# Designing a nanobody against an NYN domain protein

The target is an NYN domain-containing protein from Actinomycetota.

Target sequence: MRRVRVYVDGFNLYHGMKAQFGRAFHWLDLEALGRTLLRPGQRLDLVRYFTARVREHDAGRRRQVTYLEALHAFCALVETQEGRFQQKTCRCFACQATWTTYEEKETDVNLAVALVEDAALDRFDIALIVSADSDLCPAIRAVRRIRPGSKIIAIFPPKRHSDELKRTADAVYWLGRDKLRQSQLPPEVITPSGIKLTRPSYWG

Starting nanobody, numbered sequentially along the chain: QVQLQESGGGLVQPGGSLRLSCAASGDVSTILKMGWYRQSPGKQRELVATITIYGVTNHVYSVKGRFTISRENAKNAWYLQMNSLKPEDTGVYYCHARAEKGKFSWGQGTQVTVSS

Co-folded model of the target and the binder:
Amino acid sequence: MRRVRVYVDGFNLYHGMKAQFGRAFHWLDLEALGRTLLRPGQRLDLVRYFTARVREHDAGRRRQVTYLEALHAFCALVETQEGRFQQKTCRCFACQATWTTYEEKETDVNLAVALVEDAALDRFDIALIVSADSDLCPAIRAVRRIRPGSKIIAIFPPKRHSDELKRTADAVYWLGRDKLRQSQLPPEVITPSGIKLTRPSYWG
Amino acid sequence: QVQLQESGGGLVQPGGSLRLSCAASGDVSTILKMGWYRQSPGKQRELVATITIYGVTNHVYSVKGRFTISRENAKNAWYLQMNSLKPEDTGVYYCHARAEKGKFSWGQGTQVTVSS
């Protein structure tokens, strides 16, 4: 069987889903989603989820923490790697008003490094990259140099695409409603320690 | 449902070694990830190490380099080789199996005591 690893750009996927479907599908079982993307003769070995902890407000952070815990409690083949956000103060030139925003840091770098490292260590035959971020193209080219027999497939989140990724990957697939709908975590997830985790009401 | 049976626990001096074994029966073809947890008195059960059916391992920092998880698919068994044991490794060790859709099973636990 061909070995498949899935690399998920968490915020790219989140914002794509939000843009097309609002909050309906964020309680996402990434392992189930990965399985829906496989063809006959392929096996899902690992899903690597790249994200950063949200610091925008307490409610958003609590929802993210609940989701990550539920994901790890429910899924056997999902690993998370977290980057960090950097706080950024923005200023309007015209009116001198200021506000605080947060920029994601290191998530795309962590994904790129993991992909190339896994290729160098012969850890997959097929990589599925869930992202439309063209900044990942150098990593894809590096994989192709290191492991020319491997196949790299770009999986574009809803309302997201990249012409450069389309040209660079071996194939592309657009992620739609049906796969997202069928790949939801149960409303309640029980951790191994017996703690009950509930889908945030804000998410659907 | 998967049933799990641990063995190999006991009393050992600091610096010593033990090998824990877990044997699985029942719906063993559904298992995706196997592991070991431990529980010290008065504390929550904590992860020690895991291995997937595809050989991907994870060890918590406190045991890295000292403990090694492994599996033997033909026997539906997995093992925890524990070297350089310390008193803080004392506790009840539980084997754990994770299947699809969040299903899991626990063993009954085996006592490991590290003391002079």

All structures and outcomes here are computed predictions, and none has been tested by experiment.

## The CDR loops and their target partners

Once Leu32Ile in CDR1 and Tyr54Thr in CDR2 are in the binder's sequence, predicted affinity is far lower than that of the starting design, our first incumbent. Leu32 originally rests on target Ala76, and Tyr54 lies against target Arg43 and Asp45. The mutant has no reliable docked structure. Both edits bring in β-branched side chains and one removes a broad ring, but their effects cannot be separated.

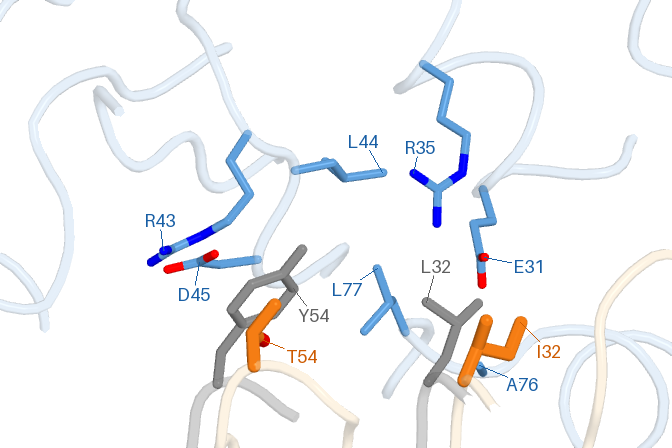
Leu32Ile and Tyr54Thr near target Arg43, Asp45 and Ala76, with old side chains in gray, new ones in orange and target residues in blue. Each close-up shows one of several predicted models, with close polar atoms joined by dashes; the text goes by what most predictions agree on, which may be fewer bonds.

With Phe104His in CDR3, the modelled complex seems more loosely bound. Phenylalanine lies against target Thr191 and Pro192, whereas histidine keeps only the proline. In this setting, the smaller, more polar ring appears to give up packing without a compensating hydrogen bond.

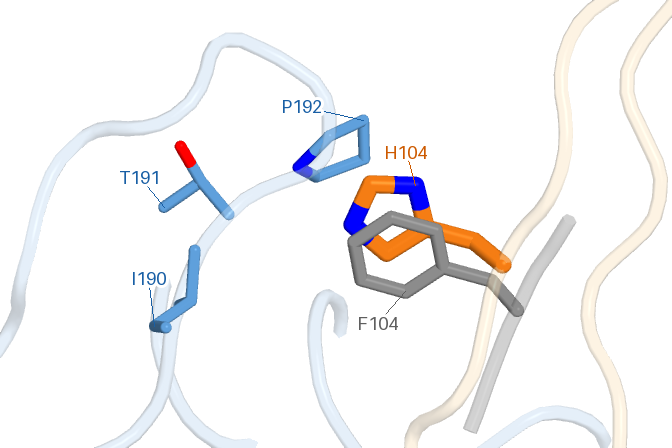
Phe104His beside target Ile190, Thr191 and Pro192.

Predicted binding, given Thr52Asn in CDR2, drops sharply. The incumbent's threonine sits against target Leu77, and the mutant cannot be placed with confidence. Threonine offers a methyl group to this hydrophobic neighbour, so asparagine's polar amide is plausibly a poor substitute.

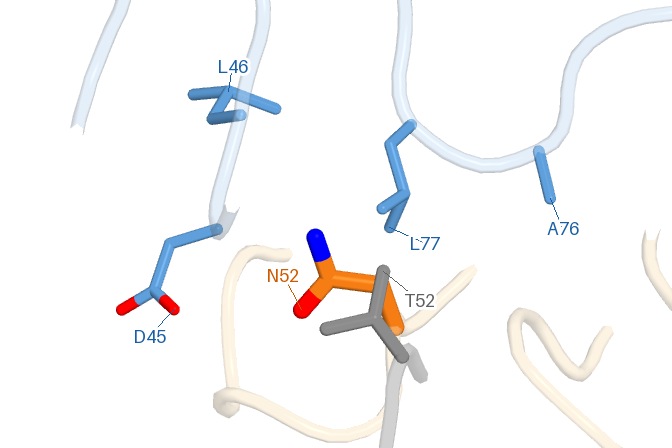
Thr52Asn near target Asp45, Leu46, Ala76 and Leu77.

## CDR3 at the end of a target helix

For the mutant combining Gly102Pro and Phe104His, we'd expect binding to be much weaker than the incumbent's. Binder Gly102 normally forms a main-chain hydrogen bond with the backbone of target Phe74, while Phe104 covers target Thr191 and Pro192. No dependable pose remains. Proline lacks an amide hydrogen and restricts the backbone, which may explain why the pair fares worse than histidine alone.

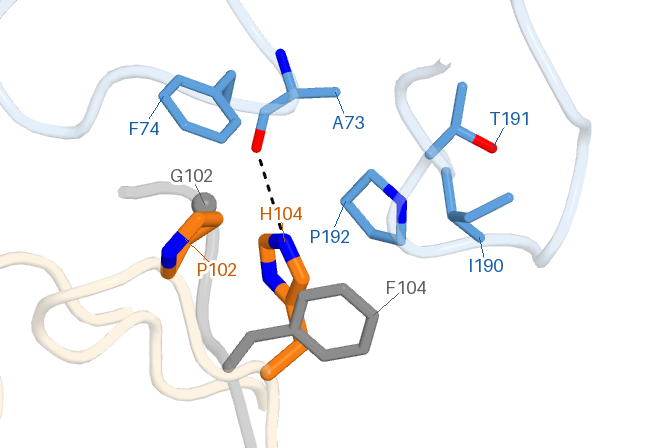
Gly102Pro and Phe104His with target Ala73, Phe74, Thr191 and Pro192.

Once Gly102Glu is in the sequence, computed affinity is far lower. Glutamate keeps the amide hydrogen that proline lacks, yet the model finds no convincing way to dock it. The close backbone approach to target Phe74 may leave little room for a side chain.

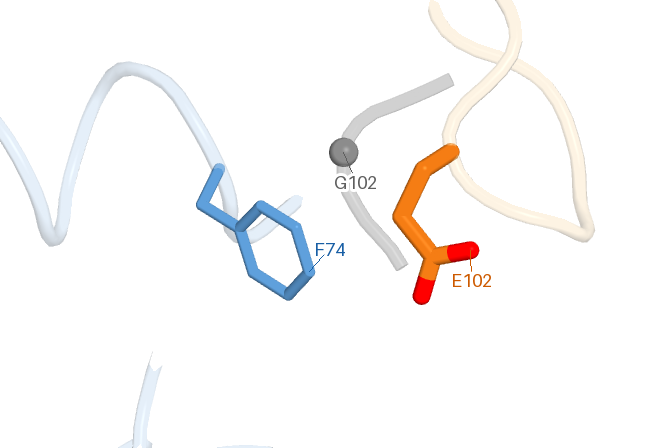
Gly102Glu next to target Phe74.

With Gly102Asn, the predicted complex seems much more loosely bound. Asparagine is neutral and can adopt some of glycine's unusual backbone angles, but the pose that pairs this position with target Phe74 again becomes uncertain. Charge alone is therefore unlikely to explain the glutamate result.

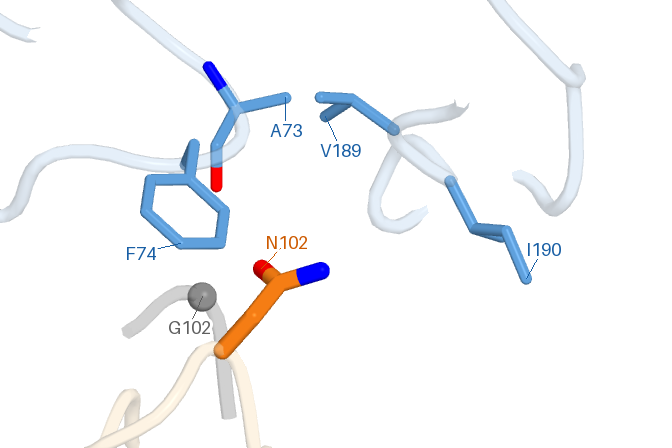
Gly102Asn among target Ala73, Phe74, Val189 and Ile190.

## CDR2 and CDR3 on either side of target Ala76

Modelled binding, given Tyr54Asn in CDR2 and Arg98Tyr in CDR3, drops steeply. In the incumbent, Tyr54 covers target Arg43 and Asp45, while Arg98 hydrogen-bonds to the backbone of target Ala73 and leans on Ala76. The mutant yields no trustworthy complex. Either losing the ring at 54 or putting a rigid one at 98 could be responsible.

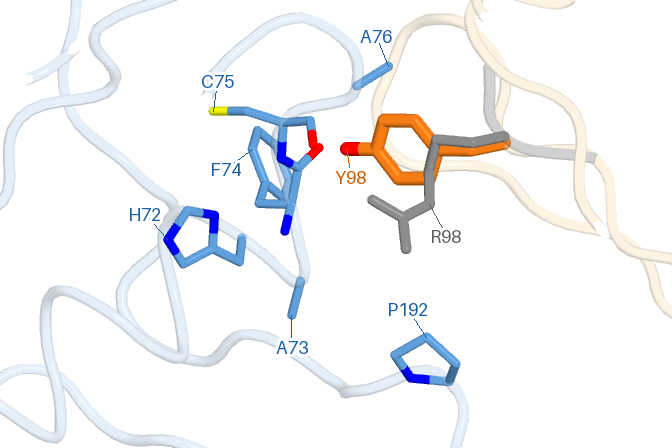
Arg98Tyr, laid onto the earlier design's pose, near target His72, Ala73, Cys75 and Ala76.

For the mutant with Val56Ile in CDR2 and Arg98Gln in CDR3, we'd expect binding to be stronger than the incumbent's. Val56 only grazes target Arg5 and Glu79, whereas the longer isoleucine settles against target Leu46, a suitably hydrophobic partner. Gln98 preserves arginine's hydrogen bond to the Ala73 backbone and its contact with Ala76, so a positive charge appears unnecessary. Binder Trp106, in the framework, loses its hydrogen bond to the backbone of target Pro192. Neither edit can take sole credit, and both are carried forward in the new incumbent.

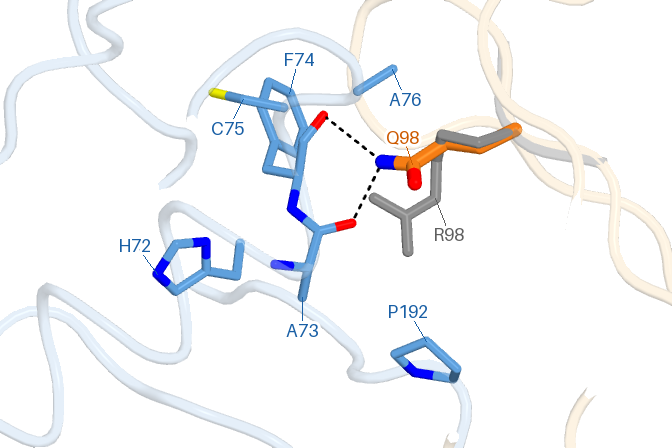
Arg98Gln beside target His72, Ala73, Cys75 and Ala76.

Once Gly102Val is added, predicted affinity is far lower. The incumbent still pairs its glycine with the backbone of target Phe74, and the mutant has no credible pose. A hydrophobic side chain does no better than the polar ones, which points toward a limit on space or loop geometry.

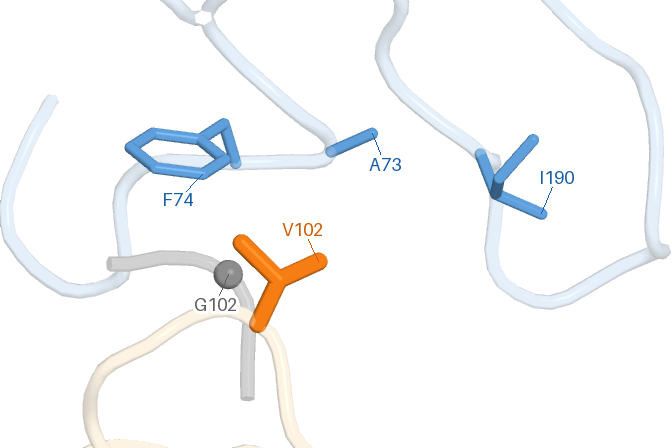
Gly102Val near target Ala73, Phe74 and Ile190.

With Tyr54Trp, the modelled complex seems about as tightly bound. Tyrosine now touches target Arg43, Asp45 and Leu77. Tryptophan keeps Arg43 and Asp45 and adds a hydrogen bond to the backbone of target Leu44, but gives up Leu77, while binder Lys101 leaves target Phe74. The gains and losses may cancel, and the incumbent keeps its tyrosine.

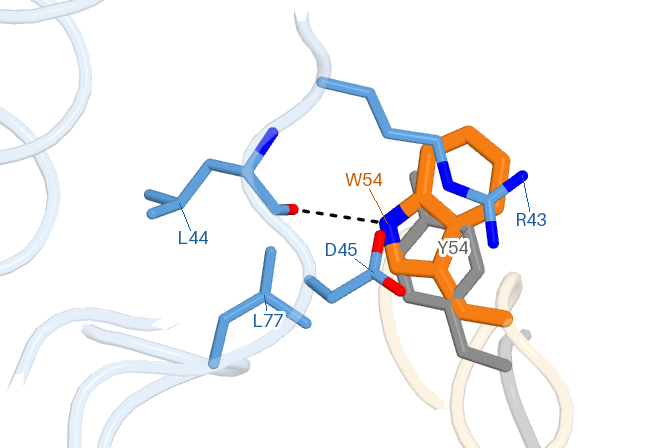
Tyr54Trp with target Arg43, Leu44, Asp45 and Leu77.

Computed binding, given Gln98Asn and Lys101Asn in CDR3, falls a long way. Before the edits, Gln98 bonds to the backbone of target Ala73 and touches Ala76, and Lys101 rests on target Phe74. Afterwards the docking is unreliable. Asparagine is shorter than either residue and may fail to reach, though we cannot tell which position matters more.

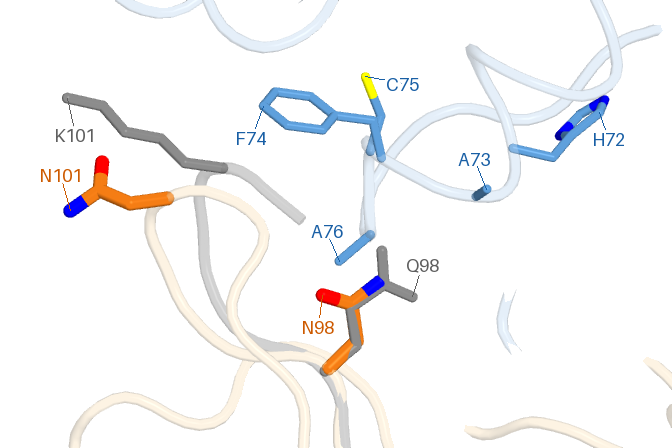
Gln98Asn and Lys101Asn, laid onto the earlier design's pose, near target Ala73, Phe74 and Ala76.

For the Gly102Arg mutant, we'd expect binding to be much weaker than the incumbent's. Glycine's backbone bond to target Phe74 gives way to a complex the model cannot settle. Positive charge fares as poorly as negative, consistent with a need for glycine's small size or conformational freedom.

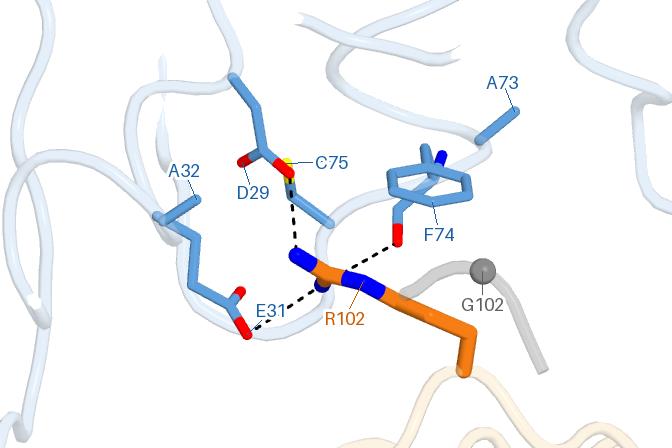
Gly102Arg near target Asp29, Glu31, Ala73 and Phe74.

## The target's Ala73 to Leu77 segment and its flanks

Once Leu32Gln is in CDR1, predicted affinity is lower. Glutamine touches target Ala76, as leucine does, and adds a hydrogen bond to target Arg35, so the contacts alone do not explain the decline. A new hydrogen bond need not be a net gain, because both partners must give up bonds to water.

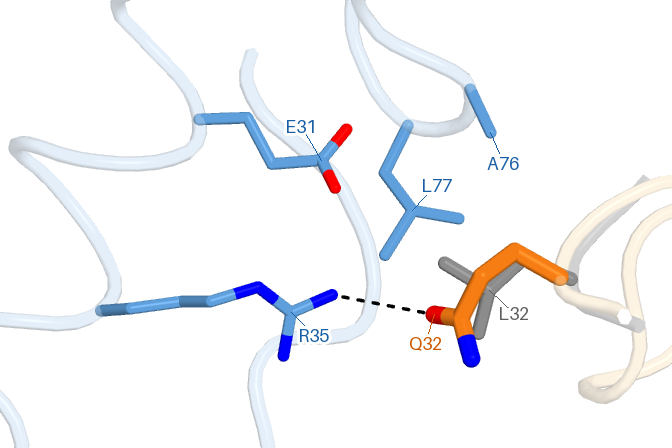
Leu32Gln with target Glu31, Arg35, Ala76 and Leu77.

With Phe104His, now made alongside Ile56 and Gln98, the modelled complex seems much more tightly bound. In this background, phenylalanine merely brushes target Ile190 and Thr191. Histidine sits against target Ala73 and Pro192 and hydrogen-bonds to the Ala73 backbone, something a phenyl ring cannot do. Binder Asn58 gains a hydrogen bond to target Glu79, and Trp106 recovers its bond to the Pro192 backbone. These changes apparently outweigh the loss of binder Glu100's salt bridge to target Arg35 and Lys101's contact with Phe74. The mutant becomes the incumbent.

Recall that the same edit weakens predicted binding in the starting design. The backgrounds differ only at 56 and 98, and since residues 98 and 104 both reach Ala73, glutamine may accommodate histidine better than arginine does. That remains an inference, but it shows why an edit must be judged in context.

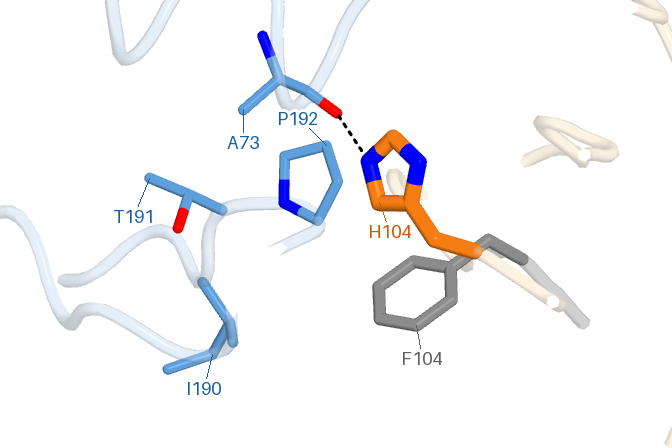
Phe104His with target Ala73, Ile190, Thr191 and Pro192.

Predicted binding, given Leu32Val and Gly102Ser, drops sharply. Valine retains leucine's contact with target Ala76. Serine presses against target Phe74, where glycine now only skims Ala73, Phe74 and Ile190. Further off, binder Tyr54 trades target Asp45 for Leu77, Asn58 loses its bond to Glu79, and Gln98 loses one to the backbone of target His72. Even a small side chain at 102 may nudge the whole binder, although the valine could also contribute.

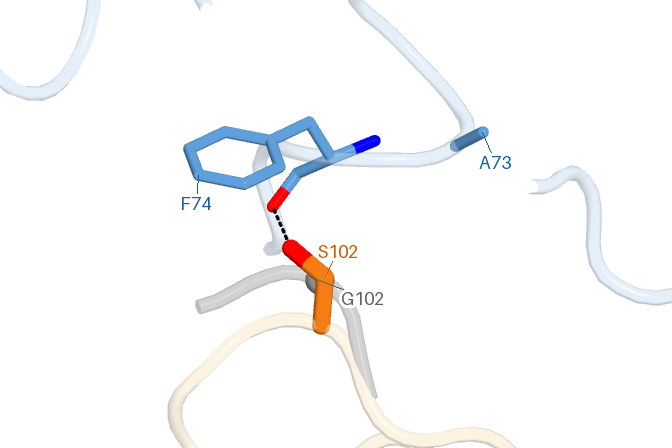
Gly102Ser beside target Ala73 and Phe74.

For the Ile56Trp mutant, we'd expect binding to be on par with the incumbent's. Isoleucine lies against target Asp45 and Leu46, while tryptophan spreads over target Arg5, Leu46, Arg48, Glu79 and Arg123. Binder Tyr54 picks up Leu77, but Gln98 loses a hydrogen bond to the backbone of target Cys75. The added surface is largely charged and may offer little hydrophobic reward. Isoleucine stays.

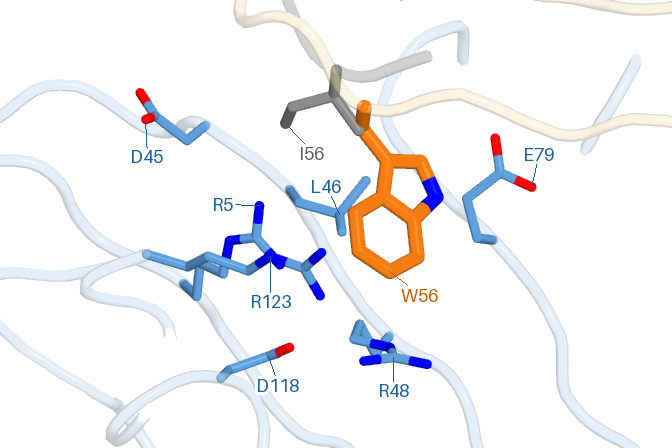
Ile56Trp among target Arg5, Asp45, Leu46, Arg48, Glu79 and Arg123.

Once Lys33Arg in CDR1 and His104Asp in CDR3 are in the sequence, computed affinity is far lower. The incumbent's Lys33 touches target Ala76 and bonds to its backbone, while His104 bonds to Ala73 and covers Pro192. No well-supported pose emerges for the mutant. Aspartate has no ring and normally cannot donate a side-chain hydrogen bond, and arginine's bulkier tip may crowd Ala76. Either could account for the loss.

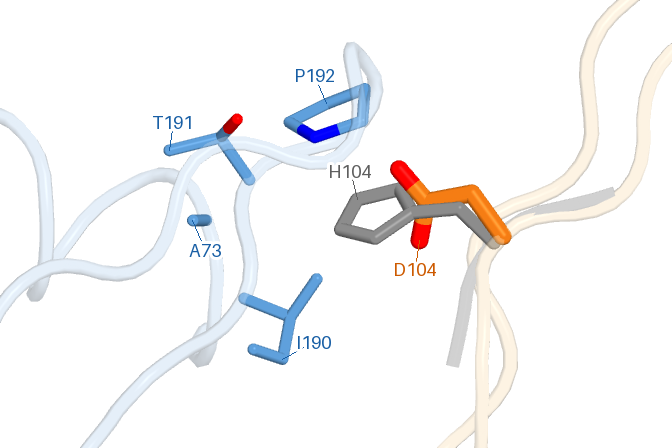
His104Asp, laid onto the earlier design's pose, near target Ala73, Thr191 and Pro192.

With Tyr54Ile, the predicted complex seems much more loosely bound. Tyrosine spans target Arg43 and Asp45, but isoleucine reaches only Asp45. Binder Lys101 regains Phe74, yet Ile56 loses Asp45, and the hydrogen bonds from Asn58 to Glu79 and from Gln98 to His72 disappear. Since tryptophan is tolerated, this position probably needs a broad aromatic face more than hydrophobicity alone.

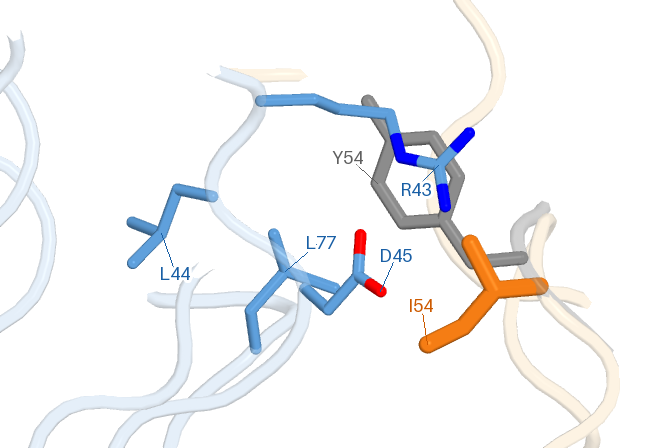
Tyr54Ile near target Arg43, Leu44, Asp45 and Leu77.

## The whole interface

The best design overall carries Val56Ile, Arg98Gln and Phe104His. It is predicted to bind far better than the starting nanobody, and its interface is modelled with confidence.

Final sequence: QVQLQESGGGLVQPGGSLRLSCAASGDVSTILKMGWYRQSPGKQRELVATITIYGITNHVYSVKGRFTISRENAKNAWYLQMNSLKPEDTGVYYCHAQAEKGKHSWGQGTQVTVSS

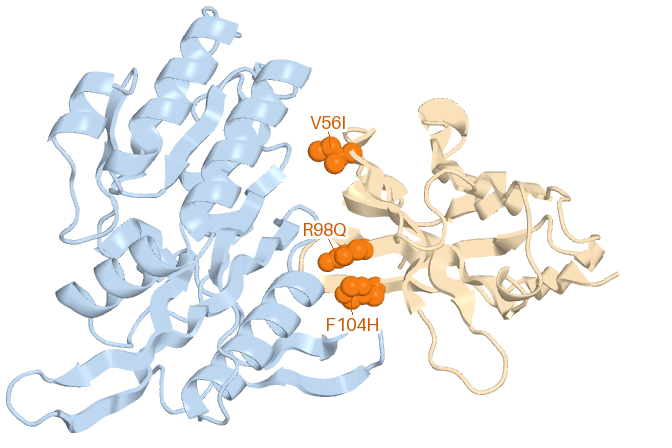
The final complex, with the target in pale blue, the binder in pale orange and the side chains that differ from the start as orange spheres.

The predictions favor a binder that hydrogen-bonds to the target's backbone from His72 to Ala76. Binder Gln98 reaches His72, Ala73 and Cys75, His104 reaches Ala73, and Lys33 reaches Ala76. These positions seem to need hydrogen-bonding side chains of the right length, with histidine favored at 104 only in the background containing Ile56 and Gln98. His104 and Trp106 also set their rings against target Pro192, with Trp106 bonding to its backbone.

Around this core, the models favor leucine at binder position 32 against target Ala76, threonine at 52 against Leu77, and tyrosine or tryptophan at 54 across Arg43 and Asp45. Position 56 suits a hydrophobic side chain that reaches target Leu46, with no clear benefit from going larger than isoleucine, and Asn58 supplies a polar partner for target Glu79.

The predictions argue most consistently against replacing binder Gly102. They also disfavor non-aromatic residues at 54, glutamine at 32 and asparagine at 52. Tyrosine or asparagine at 98, asparagine at 101, arginine at 33 and aspartate at 104 deserve caution, although each appears only alongside another edit.